Side-chain substitutions in a minibinder against a DUF1292 protein

The target was a DUF1292 domain-containing protein from Eubacteriales, represented by this sequence: MTEREIMAFKDESGEKVDFEVVAKLKVESKDYMILAPLDGNEEDAFAFRVDIENGKPVYNFVEDEKEFEKVQNQYKAYTEKE

The starting binder had 83 residues: SIIEEVMREVRRRVEAFAAMPNPTMEDLLALVRGLLRFVREELAEVVSREAVEKQLIRVDYYANKLLAKLLGGGKISAQPENQ

Predicted starting complex, target first:
Amino acid sequence: MTEREIMAFKDESGEKVDFEVVAKLKVESKDYMILAPLDGNEEDAFAFRVDIENGKPVYNFVEDEKEFEKVQNQYKAYTEKE
Amino acid sequence: SIIEEVMREVRRRVEAFAAMPNPTMEDLLALVRGLLRFVREELAEVVSREAVEKQLIRVDYYANKLLAKLLGGGKISAQPENQ
Repeated sequence: MTEREIMAFKDESGEKVDFEVVAKLKVESKDYMILAPLDGNEEDAFAFRVDIENGKPVYNFVEDEKEFEKVQNQYKAYTEKE
Repeated sequence: SIIEEVMREVRRRVEAFAAMPNPTMEDLLALVRGLLRFVREELAEVVSREAVEKQLIRVDYYANKLLAKLLGGGKISAQPENQ
């Protein structure tokens, strides 16, 4: 039923880095994904904003500190309900 | 203030990491875990729980920015892998 959703990226050196998608959130009408490295734990969660361009998802790093804070606060509330 | 002193050290460690020539994901995770522990240990019994949590979110923000540099700082295409 529930499958782990894994996203793979490459760092600047070309090394593969795998993340698990641990949450999909909507904050102020924007979509975000919370990613946890497979080698880490839940405290190592990172946030990406998901934008749609030409029908495809584009993942942007959350550069604004206040935007990031809002996303993380909602993620913390999300995990406390789980 | 104690918060300012603690977060100055956090930023110093973040900046030192950013200056590394070939950081790895393992290096980043070790840094982040150490920073979270440092903030908790220095602040937990000195300031409110809310103040501690706010500083932990800032650590996570710095970690997020360092990840952006590690991955090239650009947009990333999704490649979901199902088992």

The site on the target included Phe9, Phe19, Phe46 and Phe48 on strands, Phe61 in a loop and Phe68 on a helix, along with acidic residues such as Asp11, Glu43, Asp44 and Glu65. The binder met it with its second and third helices and its C-terminal loop. All structures and effects came from computer predictions of the interface, not from measurement. Each mutant was made from, and compared with, the running best, initially the starting design.

The first mutant changed binder isoleucine 57 to valine and alanine 78 to valine, and was expected, if tested, to come out level with the running best. In the third helix, the shorter Val57 lost target Phe68 but still lay against Glu69 and Gln72. In the loop, Ala78 had rested on target Tyr59, whereas Val78 reached Phe9 and Phe48 and made a backbone hydrogen bond with Tyr59. Binder Asp60 also gained a hydrogen bond to target Gln72. Gains and losses may have cancelled, and neither substitution was kept.

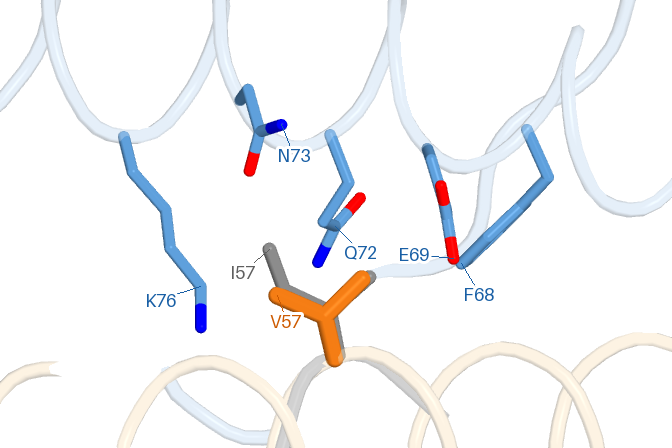
Isoleucine 57 to valine, with the old side chain in gray, the new one in orange, and target Phe68, Glu69, Gln72, Asn73 and Lys76 in blue. Throughout, dashed lines are the polar contacts of just the one model drawn; the text counts only contacts that most of the models share.

With leucine 67 changed to glutamate, the design was predicted to be a far inferior binder. Leu67, in the third helix, had nestled among target Phe19, Phe46, Phe48 and Phe61, and the mutant could not be placed reliably on the target. Burying a carboxylate among aromatic rings strips it of water without supplying a partner, which probably explained the loss. Leucine stayed.

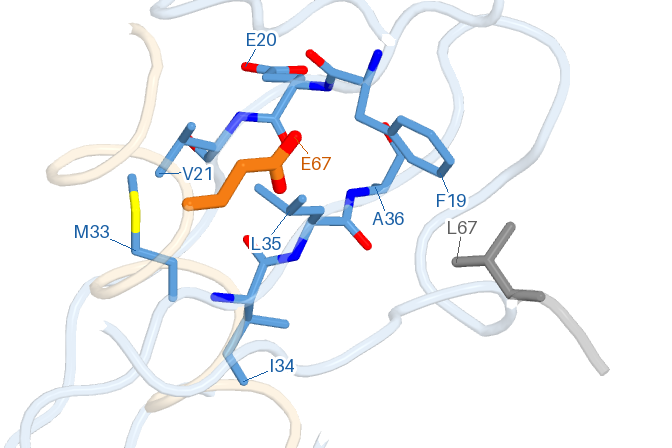
Leucine 67 to glutamate, superimposed on the earlier design's pose, near target Phe19, Val21, Met33 and Leu35.

In the mutant changing lysine 75 to leucine and isoleucine 76 to glutamate, computed binding was about as strong as in the running best. Loop residue 75 exchanged a salt bridge to target Glu53 and contact with Asn60 for contact with Glu63. Ile76 had touched target Phe9, Phe48 and Phe61 and paired with the backbone of Tyr59, while Glu76 only grazed Phe61 and Glu63. Binder Pro80 now met target Met7, suggesting that the loop could compensate by rearranging. The pair was not carried forward.

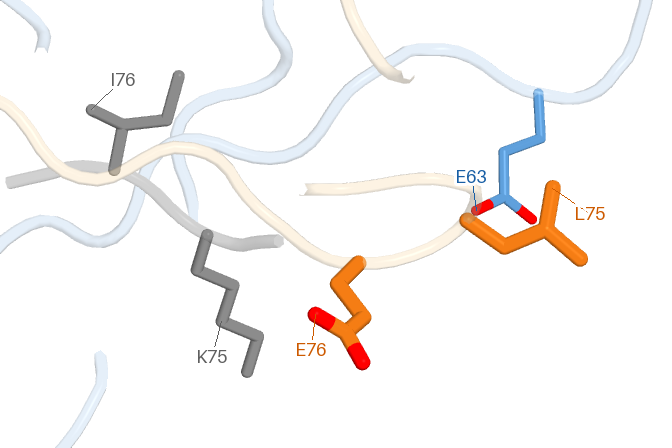
Lysine 75 to leucine and isoleucine 76 to glutamate near target Glu63, with the old binder overlaid on the new pose.

Arginine 40 to valine was classed, by prediction, as sharply affinity-lowering. Arg40 had reached from the binder's second helix to form a salt bridge with target Glu43, and with valine no dependable arrangement of the complex emerged. A short, uncharged side chain cannot make that bridge, and valine also suits helices less well, so either effect could have contributed. Arginine was retained.

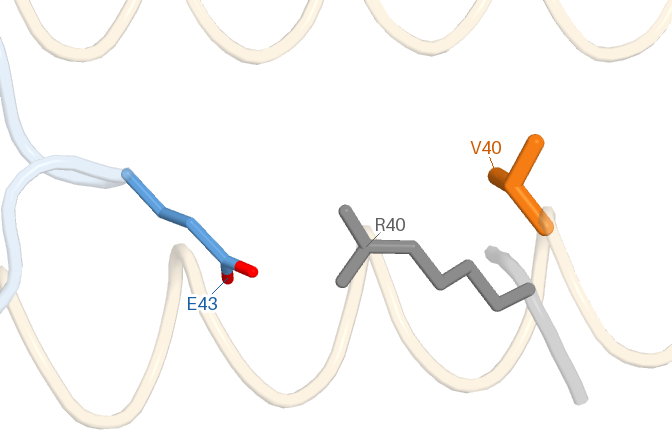
Arginine 40 to valine, beside target Glu43.

The tyrosine 61 to histidine mutant, modelled with the target, seemed no different as a binder. From the third helix, His61 preserved tyrosine's hydrogen bond to the backbone of target Glu63 and its contacts with Glu65 and Phe68. It lost Asp64 but added a hydrogen bond to the Val62 backbone, while binder Pro80 picked up target Met7. One polar aromatic ring apparently stood in for another, and the running best was unchanged.

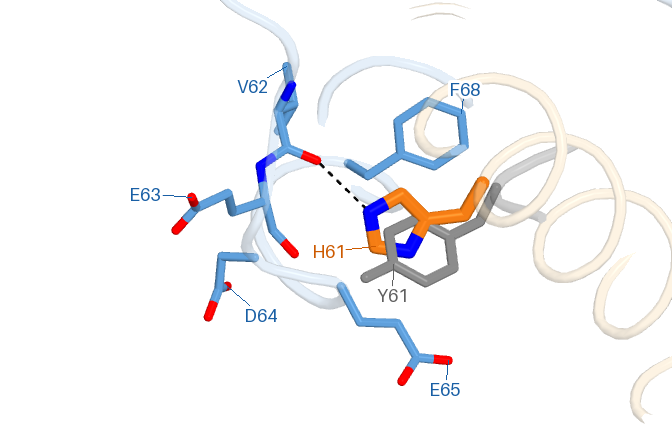
Tyrosine 61 to histidine, with target Val62 through Glu65 and Phe68.

The aspartate 60 to proline mutant was predicted to bind far less tightly than the running best. Both residues touched target Phe68, but farther along the third helix, binder Leu70 lost its backbone hydrogen bond with target Glu12. Proline lacks the amide hydrogen that a helix needs, so it may have distorted this one. The substitution was dropped.

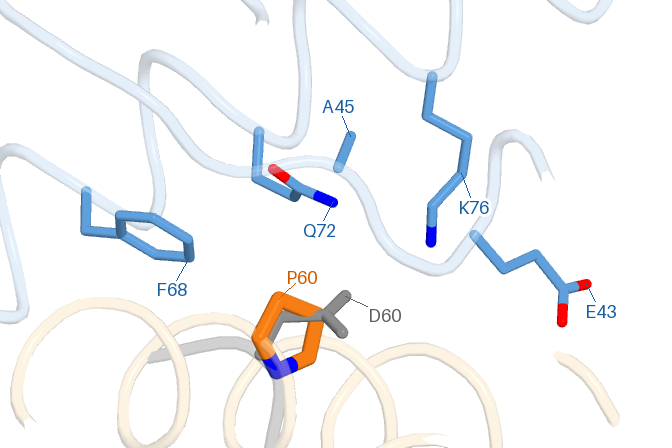
Aspartate 60 to proline, with target Glu43, Ala45, Phe68, Gln72 and Lys76.

If tested, lysine 75 to valine was expected to finish even with the running best. The salt bridge to target Glu53 and the contact with Asn60 disappeared, leaving Val75 just brushing Tyr59. As with leucine at this position, the bridge seemed dispensable, but removing it offered no advantage and lysine remained.

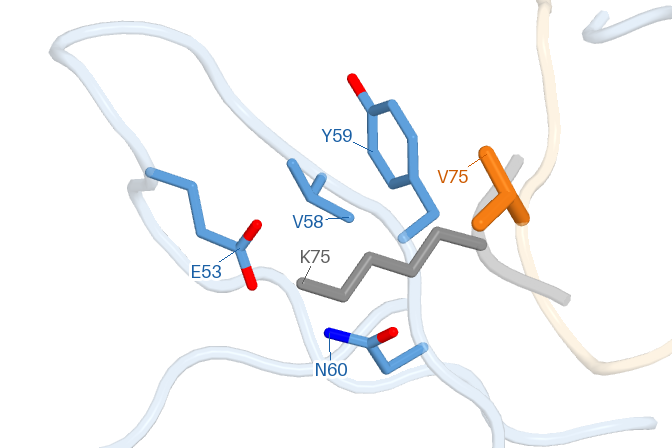
Lysine 75 to valine, near target Glu53, Val58, Tyr59 and Asn60.

With valine 32 changed to lysine and glutamate 81 to isoleucine, the design was predicted to be a superior binder. Val32, in the second helix, had scarcely reached target Asp44. The longer Lys32 lay against target Phe46 and hydrogen-bonded to the backbone of Glu43 and Ala45, a setting suited to a hydrocarbon chain tipped with an amine. In the loop, Glu81 had paired with the backbone of target Ile6 and formed a salt bridge with Lys16, but sat near the similarly charged Asp18. Ile81 instead paired with the backbone of Ala8 and settled against Ala8, Phe9 and Lys10. Binder Asp60 also gained a hydrogen bond to target Gln72. Either substitution could have helped, and neither was tried alone. Both entered the new running best.

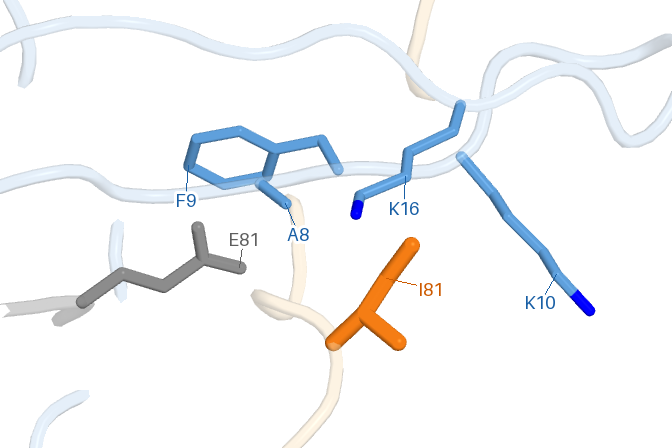
Glutamate 81 to isoleucine near target Ala8, Phe9, Lys10 and Lys16, with the old binder overlaid on the new pose.

In the leucine 29 to isoleucine mutant, predicted binding was about as strong as in the new running best. Both isomers, on the second helix, contacted target Pro37, Asp44 and Phe46. This patch appeared indifferent to where the side chain branched, and leucine was left in place.

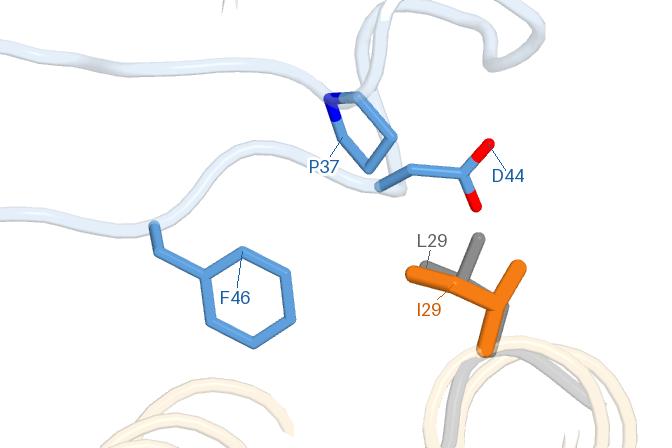
Leucine 29 to isoleucine, with target Pro37, Asp44 and Phe46.

Arginine 58 to leucine was computed to be affinity-preserving. This third-helix residue gave up its salt bridge with target Glu65 but still leaned against that residue. The charge pair may have been worth little, as is common where water competes for both partners. The substitution was not adopted.

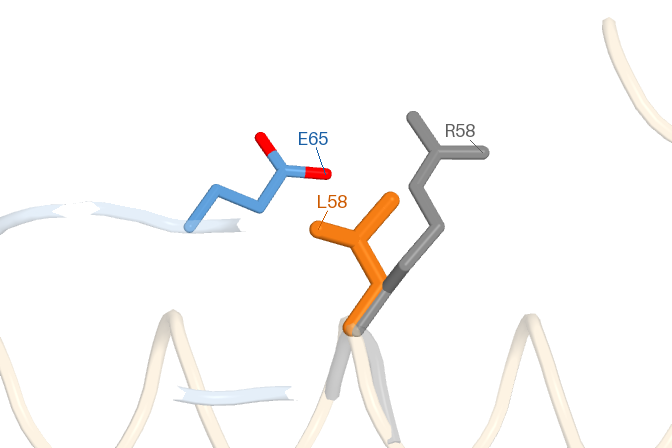
Arginine 58 to leucine, beside target Glu65.

Modelled in the complex, the mutant changing binder glutamate 53 to serine seemed to bind no differently. A salt bridge from the third helix to target Lys76 became a hydrogen bond to the same residue, so a neutral polar partner apparently sufficed. The running best kept its glutamate.

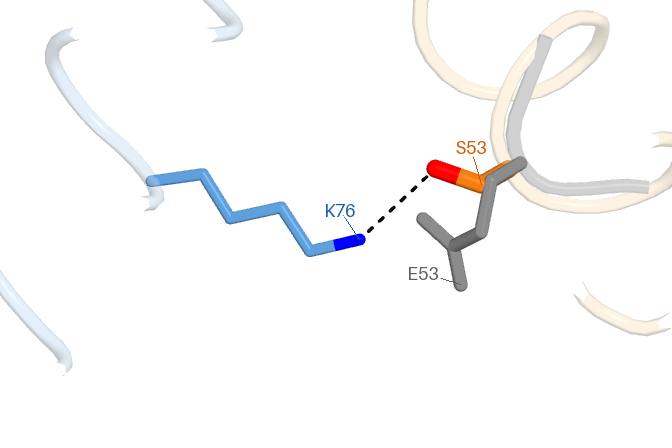
Binder glutamate 53 to serine, beside target Lys76.

The mutant changing binder isoleucine 76 to lysine was predicted to bind more tightly than the running best. In the running best, the loop had already shifted, so that Ile76 touched target Glu63 and paired with the backbone of Phe61. The lysine kept that hydrogen bond and lay along target Asn60. Elsewhere, binder Tyr61 gained contact with target Asp64, and binder Leu67 lost target Phe61. A positive charge might have suited this acidic target, but no new salt bridge appeared, and glutamate had been tolerated here in an earlier double mutant, so the cause remained uncertain. This mutant became the running best.

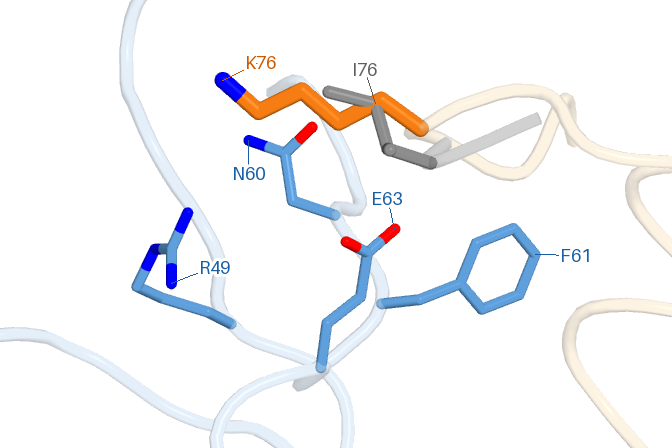
Binder isoleucine 76 to lysine, with target Arg49, Asn60, Phe61 and Glu63.

Tyrosine 61 to arginine together with alanine 78 to leucine was expected, if tested, to fall far behind the running best. Arg61 held the hydrogen bond to the backbone of target Glu63 and still met Glu65 and Phe68, but lost the ring's packing against Glu63 and Asp64. Leu78 retained alanine's contacts with target Phe9, Tyr59 and Phe61 and added Phe48. These modest changes did not explain so large a loss, and the blame could not be divided. Both substitutions were discarded.

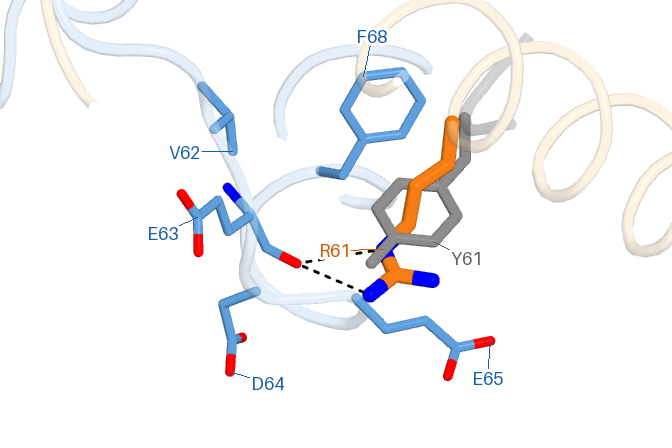
Tyrosine 61 to arginine, with target Val62 through Glu65 and Phe68.

With arginine 58 changed to tyrosine and proline 80 to arginine, the design was predicted to be an inferior binder. Tyr58 lost the salt bridge to target Glu65 and hardly met that residue. In the loop, Pro80 had rested on target Met7, Phe9 and Tyr59, whereas Arg80 formed a salt bridge with Glu5 and a hydrogen bond to Tyr59 while approaching the positive Lys24. Binder Tyr61 also lost target Asp64. Since leucine had been tolerated at 58, suspicion fell on the loss of proline's nonpolar contacts, although the tyrosine could not be cleared. Neither was kept.

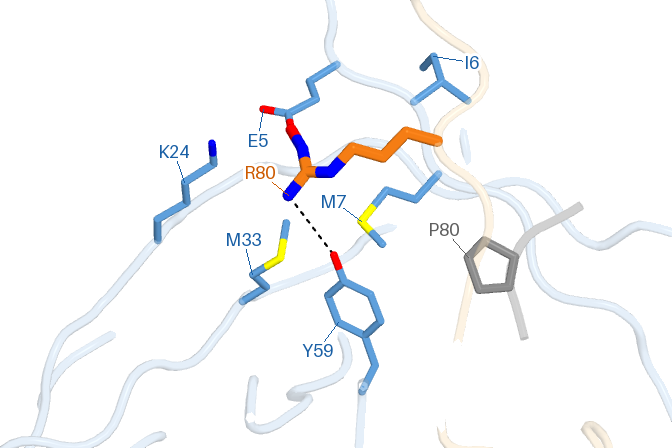
Proline 80 to arginine near target Glu5, Met7, Lys24 and Tyr59, with the old binder overlaid on the new pose.

In the leucine 71 to lysine mutant, computed binding was far weaker than in the running best. Leu71, near the end of the third helix, had contacted target Phe9, Asp11 and Phe61. Lys71 made a salt bridge with Asp11 and touched Val17, but left both rings. Binder Leu67 also traded target Phe19 for Phe61, and binder Leu70 lost its packing against Asp11. The charge pair apparently could not repay the lost hydrophobic contact, and leucine was retained.

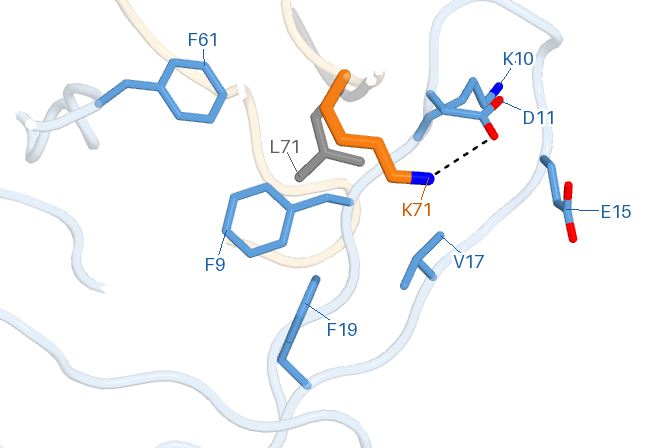
Leucine 71 to lysine, among target Phe9, Asp11, Val17, Phe19 and Phe61.

Alanine 68 to leucine was predicted to be affinity-lowering. The larger side chain found no partner beyond target Phe61, which alanine already touched. Binder Leu67 regained target Phe61, while binder Tyr61 lost target Asp64, hinting that the extra bulk nudged the third helix. Alanine stayed.

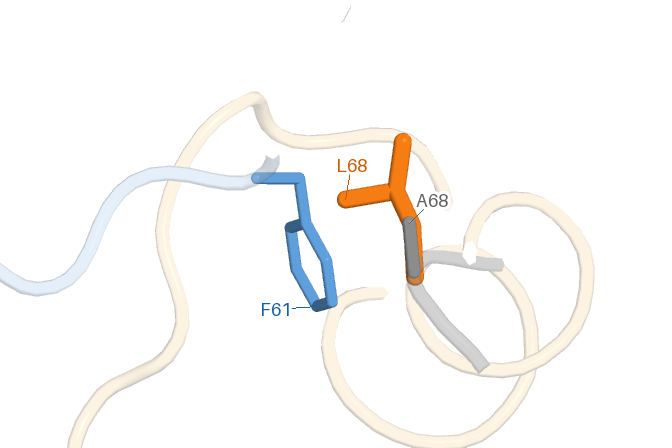
Binder alanine 68 to leucine, beside target Phe61.

The best design overall thus carried valine 32 to lysine, isoleucine 76 to lysine and glutamate 81 to isoleucine. It was predicted to bind far better than the starting design, and its interface was modelled with confidence.

Its sequence was: SIIEEVMREVRRRVEAFAAMPNPTMEDLLALKRGLLRFVREELAEVVSREAVEKQLIRVDYYANKLLAKLLGGGKKSAQPINQ

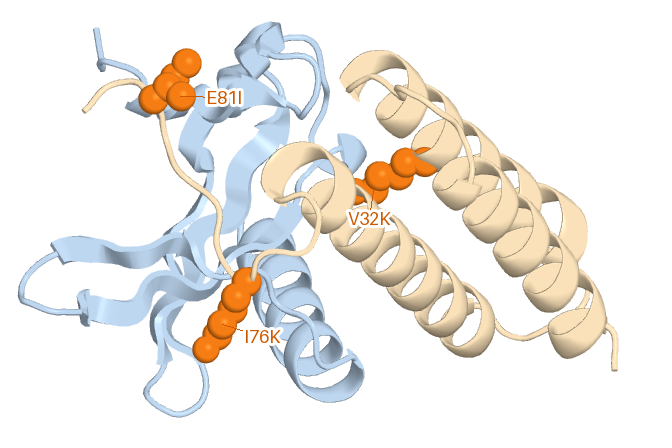
The whole final complex, with the target in pale blue, the binder in pale orange and the side chains that differ from the start as orange spheres.

Taken together, the predictions favored a binder that covered the target's phenylalanines with nonpolar side chains of fitting size: leucines at 67 and 71, and a small alanine at 68. Binder Met25, Leu28, Leu29 and Asn64 extended that coverage, though of these only position 29 was varied, and it accepted isoleucine. Beside target Glu43, they favored long, positive side chains on the second helix, namely Arg40 and, in company with Ile81, Lys32. Binder position 61 was served by a polar aromatic ring, either tyrosine or histidine. The preferred loop made backbone hydrogen bonds through Lys76, Ala78 and Ile81 and set Pro80 on a nonpolar patch, while the salt bridges from binder positions 53, 58 and 75 each appeared optional. The predictions argued against glutamate at 67, lysine at 71, valine at 40, added bulk at 68 and a helix-breaking proline at 60, and against the combinations of Arg61 with Leu78 and Tyr58 with Arg80.